# Tuning a minibinder against osmotically inducible protein C

The surface that this 92-residue helical minibinder covered on osmotically inducible protein C, from Pseudomonadota, had two main parts: a short helical stretch bearing leucine and alanine, and a strand-and-loop segment bearing tryptophan and lysine. All structures and binding changes described here were computational predictions, not experimental observations.

Target sequence: MDITVSFGGGMKVNAQFKNFTVNTDQVKLAGGDEAFPDPFSYFLSSLVTCAGFFILRFCQTRNISTEGIQLHQSNDWNKTTGRVENINLEIEVPPSFPEKYLPALIRATNECTVKKTLMNPPQMNVTTKVV

Starting binder: SALETLIKKILRAIEMYGFSKETRDFYLEQIKRIQKENTPKVLKEVRMKLIEAAEKDMLLGKSSMTKDDFDRLAKVLFQAVGMAITELKANQ

Modelled complex:
Amino acid sequence: MDITVSFGGGMKVNAQFKNFTVNTDQVKLAGGDEAFPDPFSYFLSSLVTCAGFFILRFCQTRNISTEGIQLHQSNDWNKTTGRVENINLEIEVPPSFPEKYLPALIRATNECTVKKTLMNPPQMNVTTKVV
Amino acid sequence: SALETLIKKILRAIEMYGFSKETRDFYLEQIKRIQKENTPKVLKEVRMKLIEAAEKDMLLGKSSMTKDDFDRLAKVLFQAVGMAITELKANQ
Repeated sequence: MDITVSFGGGMKVNAQFKNFTVNTDQVKLAGGDEAFPDPFSYFLSSLVTCAGFFILRFCQTRNISTEGIQLHQSNDWNKTTGRVENINLEIEVPPSFPEKYLPALIRATNECTVKKTLMNPPQMNVTTKVV
Repeated sequence: SALETLIKKILRAIEMYGFSKETRDFYLEQIKRIQKENTPKVLKEVRMKLIEAAEKDMLLGKSSMTKDDFDRLAKVLFQAVGMAITELKANQ
């Protein structure tokens, strides 16, 4: 899947792939207009949405309603290193959710491809070409 | 320059977040400091102190800064100081 970038004026940087567009901006402190999330916010959101997809599929295969299920992601910022130190995911289930499945639900969310890629990062290469 | 960009972002933070007079004056003092001395050690120290002062104001209710605002400020300062250090090393 090829992803191409266009510059949308100001601090906006947009990605295009297939028939989709991902719009990014920056916070006002960084000189942006806050019209769209910044790139790092999309990265963080990919973790919780990928986990959410595995929860969805876990429930679908077992005829369990996702009604009342909520996911909360919190990210612990280390102000000394300037890096995210912990990424925490909490899954809230309604009383009707079968308690016997709680350990399996957690295991299902830990198998998401985004988390696996983060835990075993690919090699990243950057090159230039004058055209 | 990256140093000028860092200074602009420090000034913008003062304008945006309604810091206490003490924190505002401290931010202005740090601008003067990095204009006189901008080694990587000084820039990293200034980054830390600016973040700590903003956090103190936020926790004491002395600014309009939310927790999300604080996280954004810290991230922006890390990026801006990182760029300034990179430019200093490229000019050596």

Each candidate was made from the best design so far, called the parent sequence, and compared with it. Edits always refer to binder residues.

## Candidate 1: E52N/K75R

E52 in helix 3 had no steady target contact, while K75 in helix 4 lay against target W77. The pair seemed favorable to predicted binding and was carried forward.

R75 kept the tryptophan contact and added a salt bridge to target D38, N52 grazed target K79, and binder M48 reached target T80. Arginine's broad charged group plausibly served both the aspartate and the ring, although neither edit was tested alone.

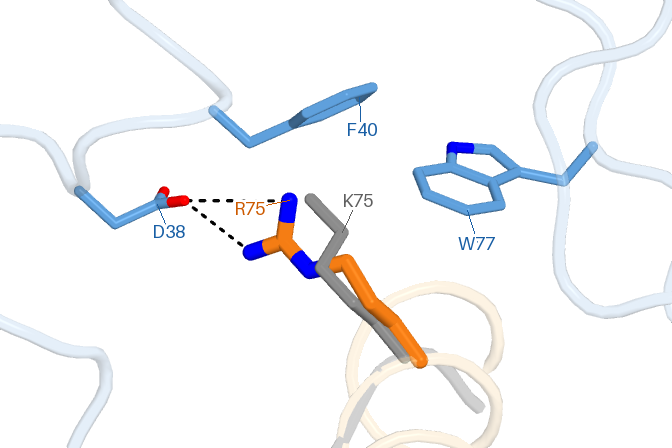
K75R near target D38, F40 and W77, with the old side chain gray, the new one orange and target residues blue. In every panel, a dashed line is a polar contact in that particular model; the text goes by what most predictions agree on, which may be fewer bonds.

## Candidate 2: L73W/V76F

L73 and V76, both in helix 4, rested on target L29. The modelled interaction suffered greatly, and the parent sequence stayed.

The binder could not be placed reliably. Two large aromatic rings may have crowded the space around that leucine.

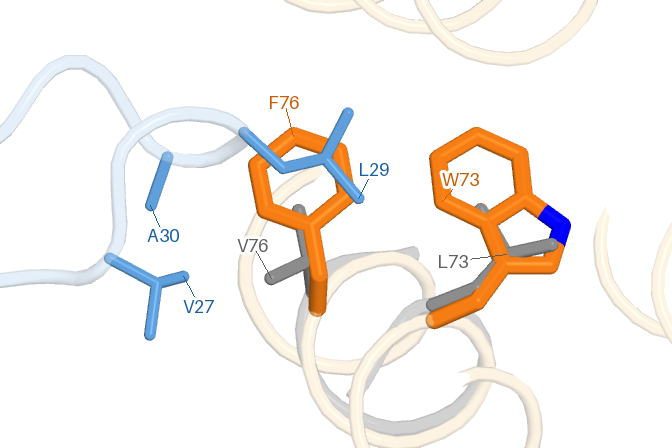
L73W/V76F with target V27, L29 and A30.

## Candidate 3: A13V/R75K

A13 in helix 1 only brushed target L29, while R75 engaged target D38 and W77. With these edits, the binder was predicted to bind far less tightly.

No dependable bound arrangement emerged. Losing arginine's salt bridge may have contributed, but the starting binder formed an interface with lysine here, so the reversal was unlikely to be the whole explanation.

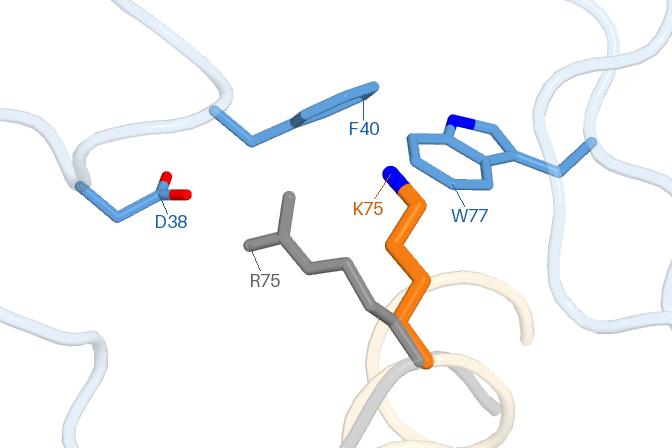
R75K with target D38, F40 and W77.

## Candidate 4: K9V/L73P

K9 in helix 1 touched target A30, and L73 touched target L29. Computed affinity increased, and this became the parent sequence.

V9 settled against target L29, which P73 scarcely reached, and binder R75 gained contact with target F40. Since proline usually strains a helix, valine's nonpolar contact may have outweighed a cost at position 73.

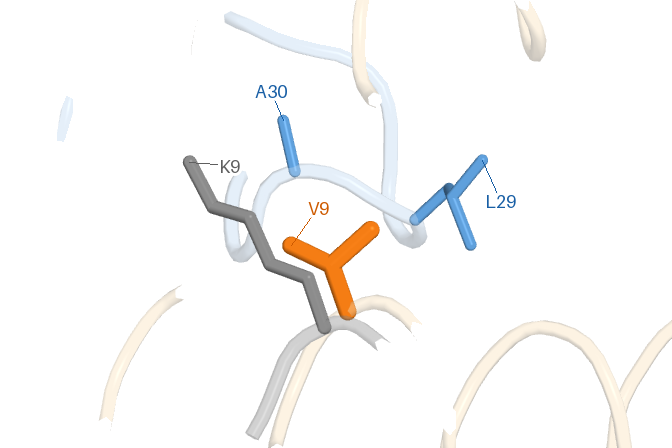
K9V with target L29 and A30.

## Candidate 5: P73L/A74V

In helix 4, P73 made only glancing contact with target L29, and A74 sat against target W77. The result was a tighter predicted binder, and both edits were kept.

The restored L73 again met target L29, while V74 lay against target K79, as did binder E55 and F70. Better helix geometry and fuller packing around the lysine's hydrocarbon stem were both plausible contributors.

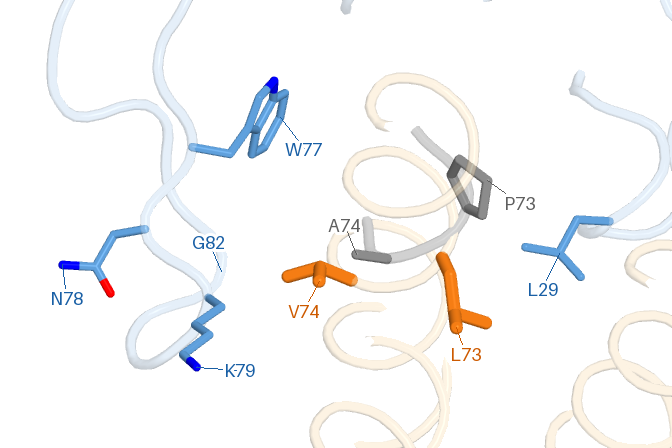
P73L/A74V with target L29, W77, N78, K79 and G82.

## Candidate 6: I51D/R72V

I51 in helix 3 skimmed target K79, and R72 in helix 4 leaned on target V27. In the parent sequence, these edits appeared unfavorable to modelled binding.

V72 retained its predecessor's contact, but D51 formed no salt bridge with the nearby lysine, and binder F78 lost target T80. A poorly compensated charge may have cost more than the new hydrogen bonds from binder R47 and N52 to target K79 returned.

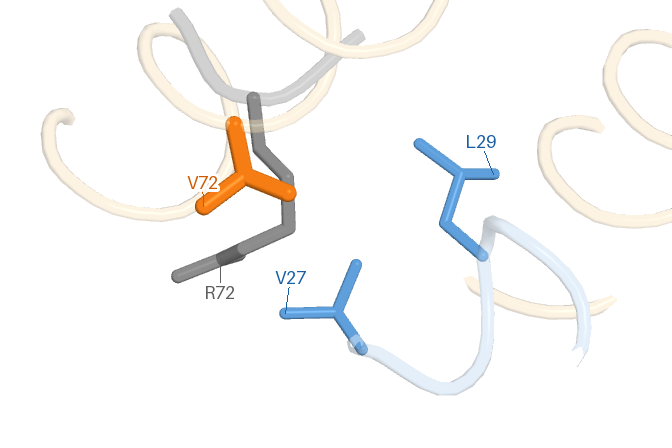
R72V with target V27 and L29.

## Candidate 7: G18K/T86V

Neither G18, in a loop, nor T86, in helix 4, touched the target consistently. The predicted interaction suffered.

The replacements made no steady contact either, so the interface did not explain the result. Losing glycine might have strained the binder's loop.

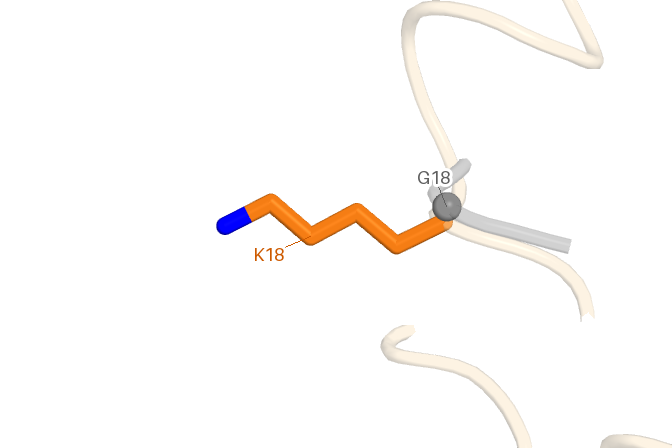
G18K, with no target residue close enough to be drawn.

## Candidate 8: V9I/F78Y

V9 contacted target L29, while F78 in helix 4 covered target T80, T81 and G82. The edited binder was expected to bind about as tightly, and the parent sequence was retained.

I9 held the same leucine. Y78 hydrogen-bonded to the backbone of target K79 and T80, while binder F70 lost target K79. The new bonds may only have repaid the cost of taking a hydroxyl out of water.

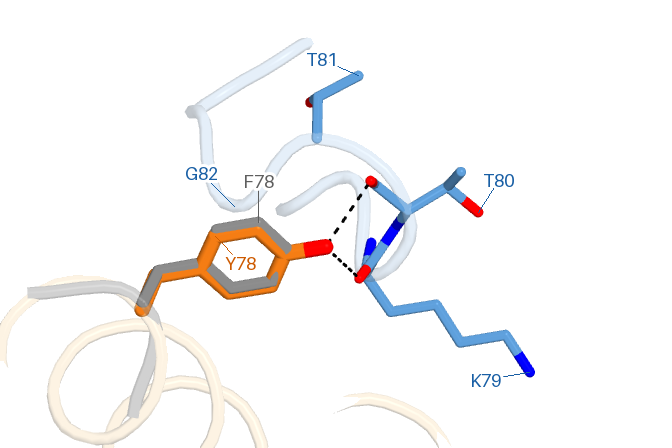
F78Y with target K79, T80, T81 and G82.

## Candidate 9: I51Y/V76Y

I51 lightly touched target K79, and V76 nestled against target L29 and A30. Predicted affinity decreased sharply.

Y51 lay on target K79, and Y76 added target V27 and a hydrogen bond to target Q26. However, binder M48 and E55 lost their packing against target T80 and K79, respectively. The bulky rings may have won local contacts by displacing helix 3.

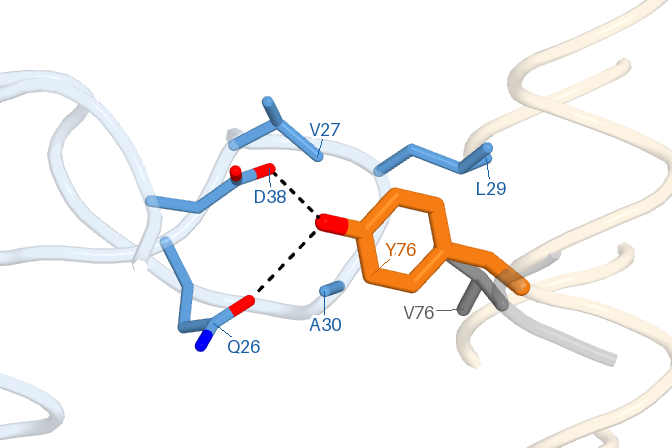
V76Y with target Q26, V27, L29, A30 and D38.

## Candidate 10: I51D/R75F

I51 sat at the fringe of target K79, while R75 paired with target D38 and rested on target W77. This candidate was modelled as a much looser binder than the parent sequence.

F75 touched target F40 and W77 but could not form the salt bridge. That loss was a likely cause, though D51, also present in candidate 6, may have shared the blame.

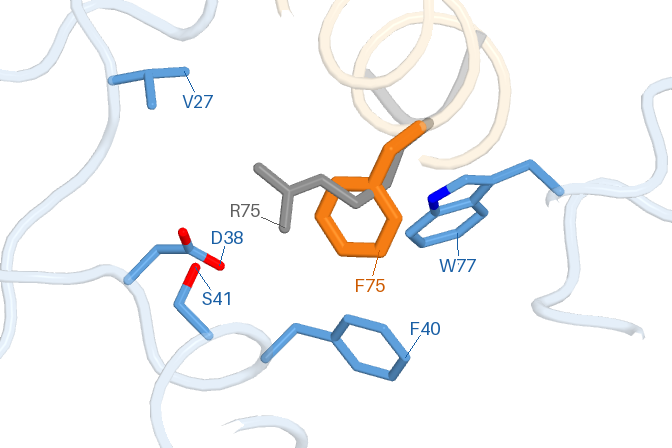
R75F with target V27, D38, F40, S41 and W77.

## Candidate 11: A13I/R75T

A13 hardly reached target L29, whereas R75 held both target D38 and W77. The combination seemed unfavorable to computed binding.

T75 kept only the tryptophan. I13 pressed on target L29, but binder V9 and L73 lost it, suggesting that a larger residue at 13 competed with its neighbors. Either this or the missing salt bridge could have accounted for the decline.

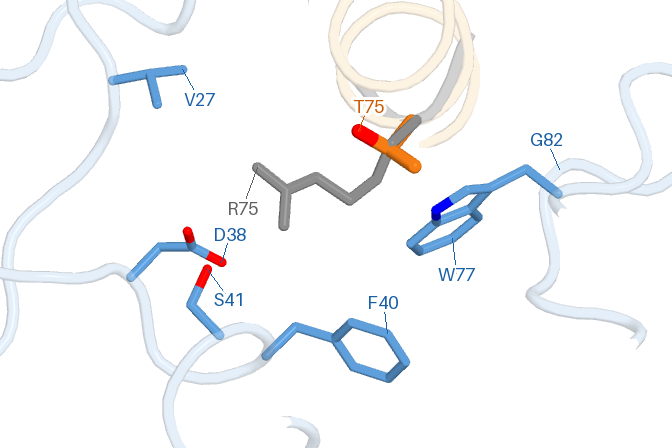
R75T with target residues including D38, F40 and W77.

## Candidate 12: R12Y/A13E

R12 in helix 1 lay along target L29 and hydrogen-bonded to its backbone, while A13 grazed the same residue. The modelled interaction suffered badly.

Y12 touched target K28 and L29 without the hydrogen bond. E13 met that leucine, which binder V9 and M16 lost. Removing a polar anchor while placing a charge against a nonpolar side chain probably disrupted the patch.

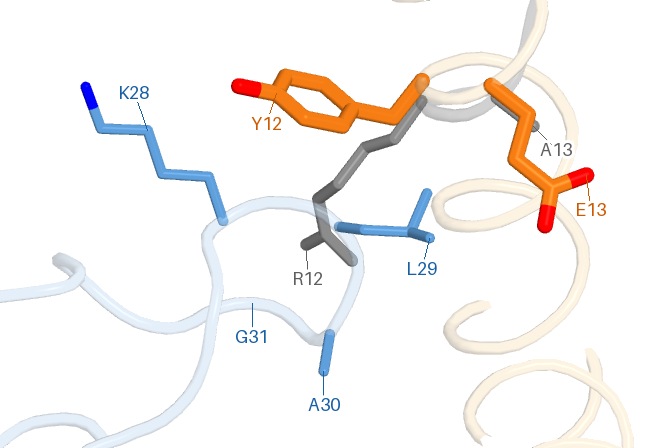
R12Y/A13E with target K28, L29, A30 and G31.

## Candidate 13: R12Q/M16L

R12 and M16 in helix 1 both contacted target L29, with R12 also bonding to its backbone. With these edits, the binder was predicted to bind less tightly.

Both replacements still touched the leucine, but the hydrogen bond disappeared, and binder F70 lost target K79. This again suggested a role for arginine's reach, without isolating it.

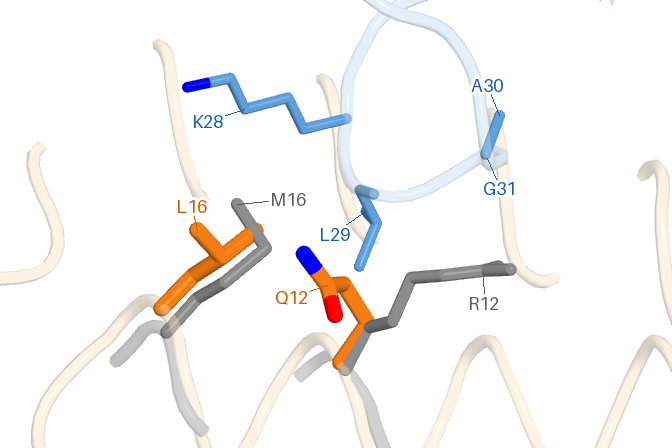
R12Q/M16L with target K28, L29, A30 and G31.

## Candidate 14: I51E/L73E

I51 had marginal contact with target K79, and L73 sat against target L29. Computed affinity fell steeply.

E51 still scarcely met the lysine, while E73 put a carboxylate against the leucine. Burying that charge was a likely penalty, one that the earlier proline would not have paid.

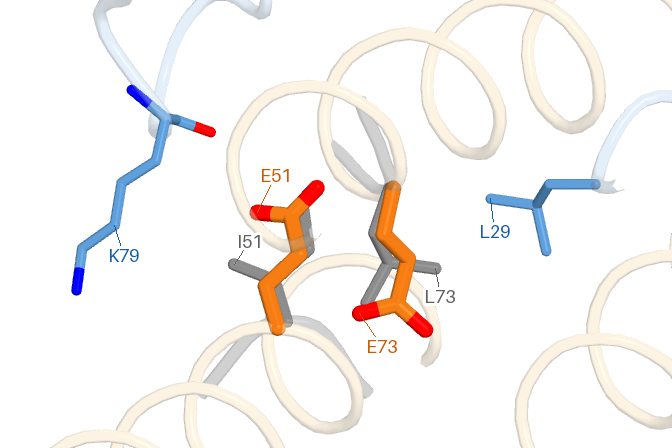
I51E/L73E with target L29 and K79.

## Candidate 15: R72Y/V76I

R72 touched target V27, and V76 touched target L29 and A30. The result was predicted to be about as tight a binder as the parent sequence, which stayed in place.

Y72 kept its contact and hydrogen-bonded to target D38 and S41, while I76 added target V27. Modest aliphatic growth at 76 seemed tolerable, though the extra contacts brought no clear gain.

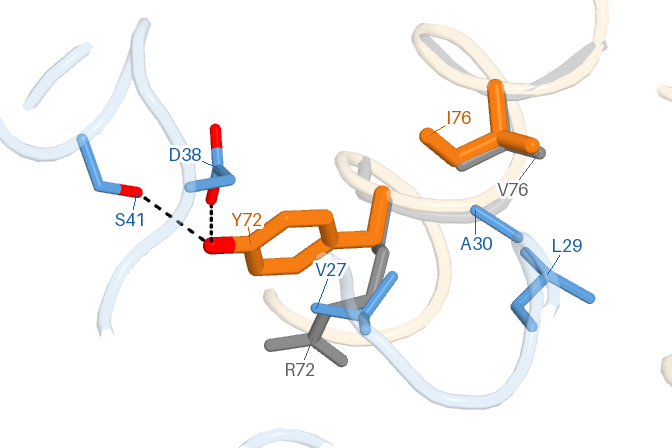
R72Y/V76I with target V27, L29, A30, D38 and S41.

## Candidate 16: V9W/V76E

Both valines rested on target L29, with V76 also reaching target A30. These edits appeared strongly unfavorable to predicted binding.

W9 and E76 both touched the leucine, but binder L73 lost it, and E76 no longer reached the alanine. Bulk, charge or both probably spoiled this cluster, despite a new salt bridge from binder R72 to target D38.

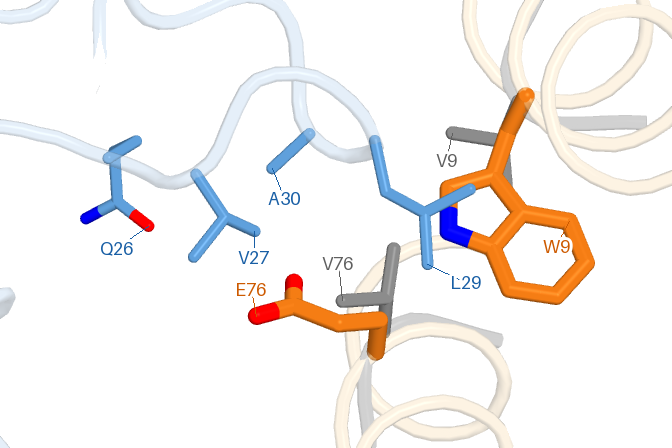
V9W/V76E with target Q26, V27, L29 and A30.

## The final design and what the target favors

Candidate 5 was the best overall. It carried K9V/E52N/A74V/K75R relative to the start, with far better predicted binding and a confidently modelled interface.

Final binder: SALETLIKVILRAIEMYGFSKETRDFYLEQIKRIQKENTPKVLKEVRMKLINAAEKDMLLGKSSMTKDDFDRLVRVLFQAVGMAITELKANQ

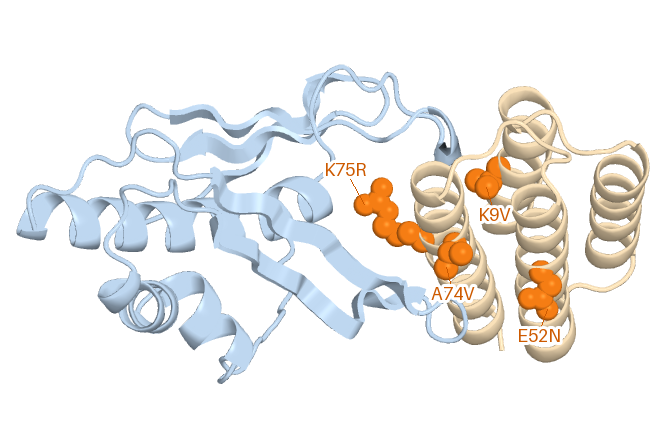
The final complex, with the target pale blue, the binder pale orange and side chains that differ from the start as orange spheres.

The predictions favored a nonpolar collar around target L29, made of binder V9, M16, L73 and V76, with a small A13 beside it and R12 bonding to the leucine's backbone. They also favored R75 spanning target D38 and W77. Along the target's K79 to G82 segment, the preferred design used hydrophobic M48, F70, V74 and F78, plus a salt bridge from E55. Isoleucine at binder positions 9 and 76 and tyrosine at 72 and 78 were tolerated in the pairs tried.

Because edits came in pairs, individual preferences remained inferences. The predictions argued against acidic residues at binder positions 13, 51, 73 and 76, aromatic rings at 73 and 76, and replacing R12 or R75. Extra contacts were no guarantee of better predicted binding, especially when they displaced existing ones.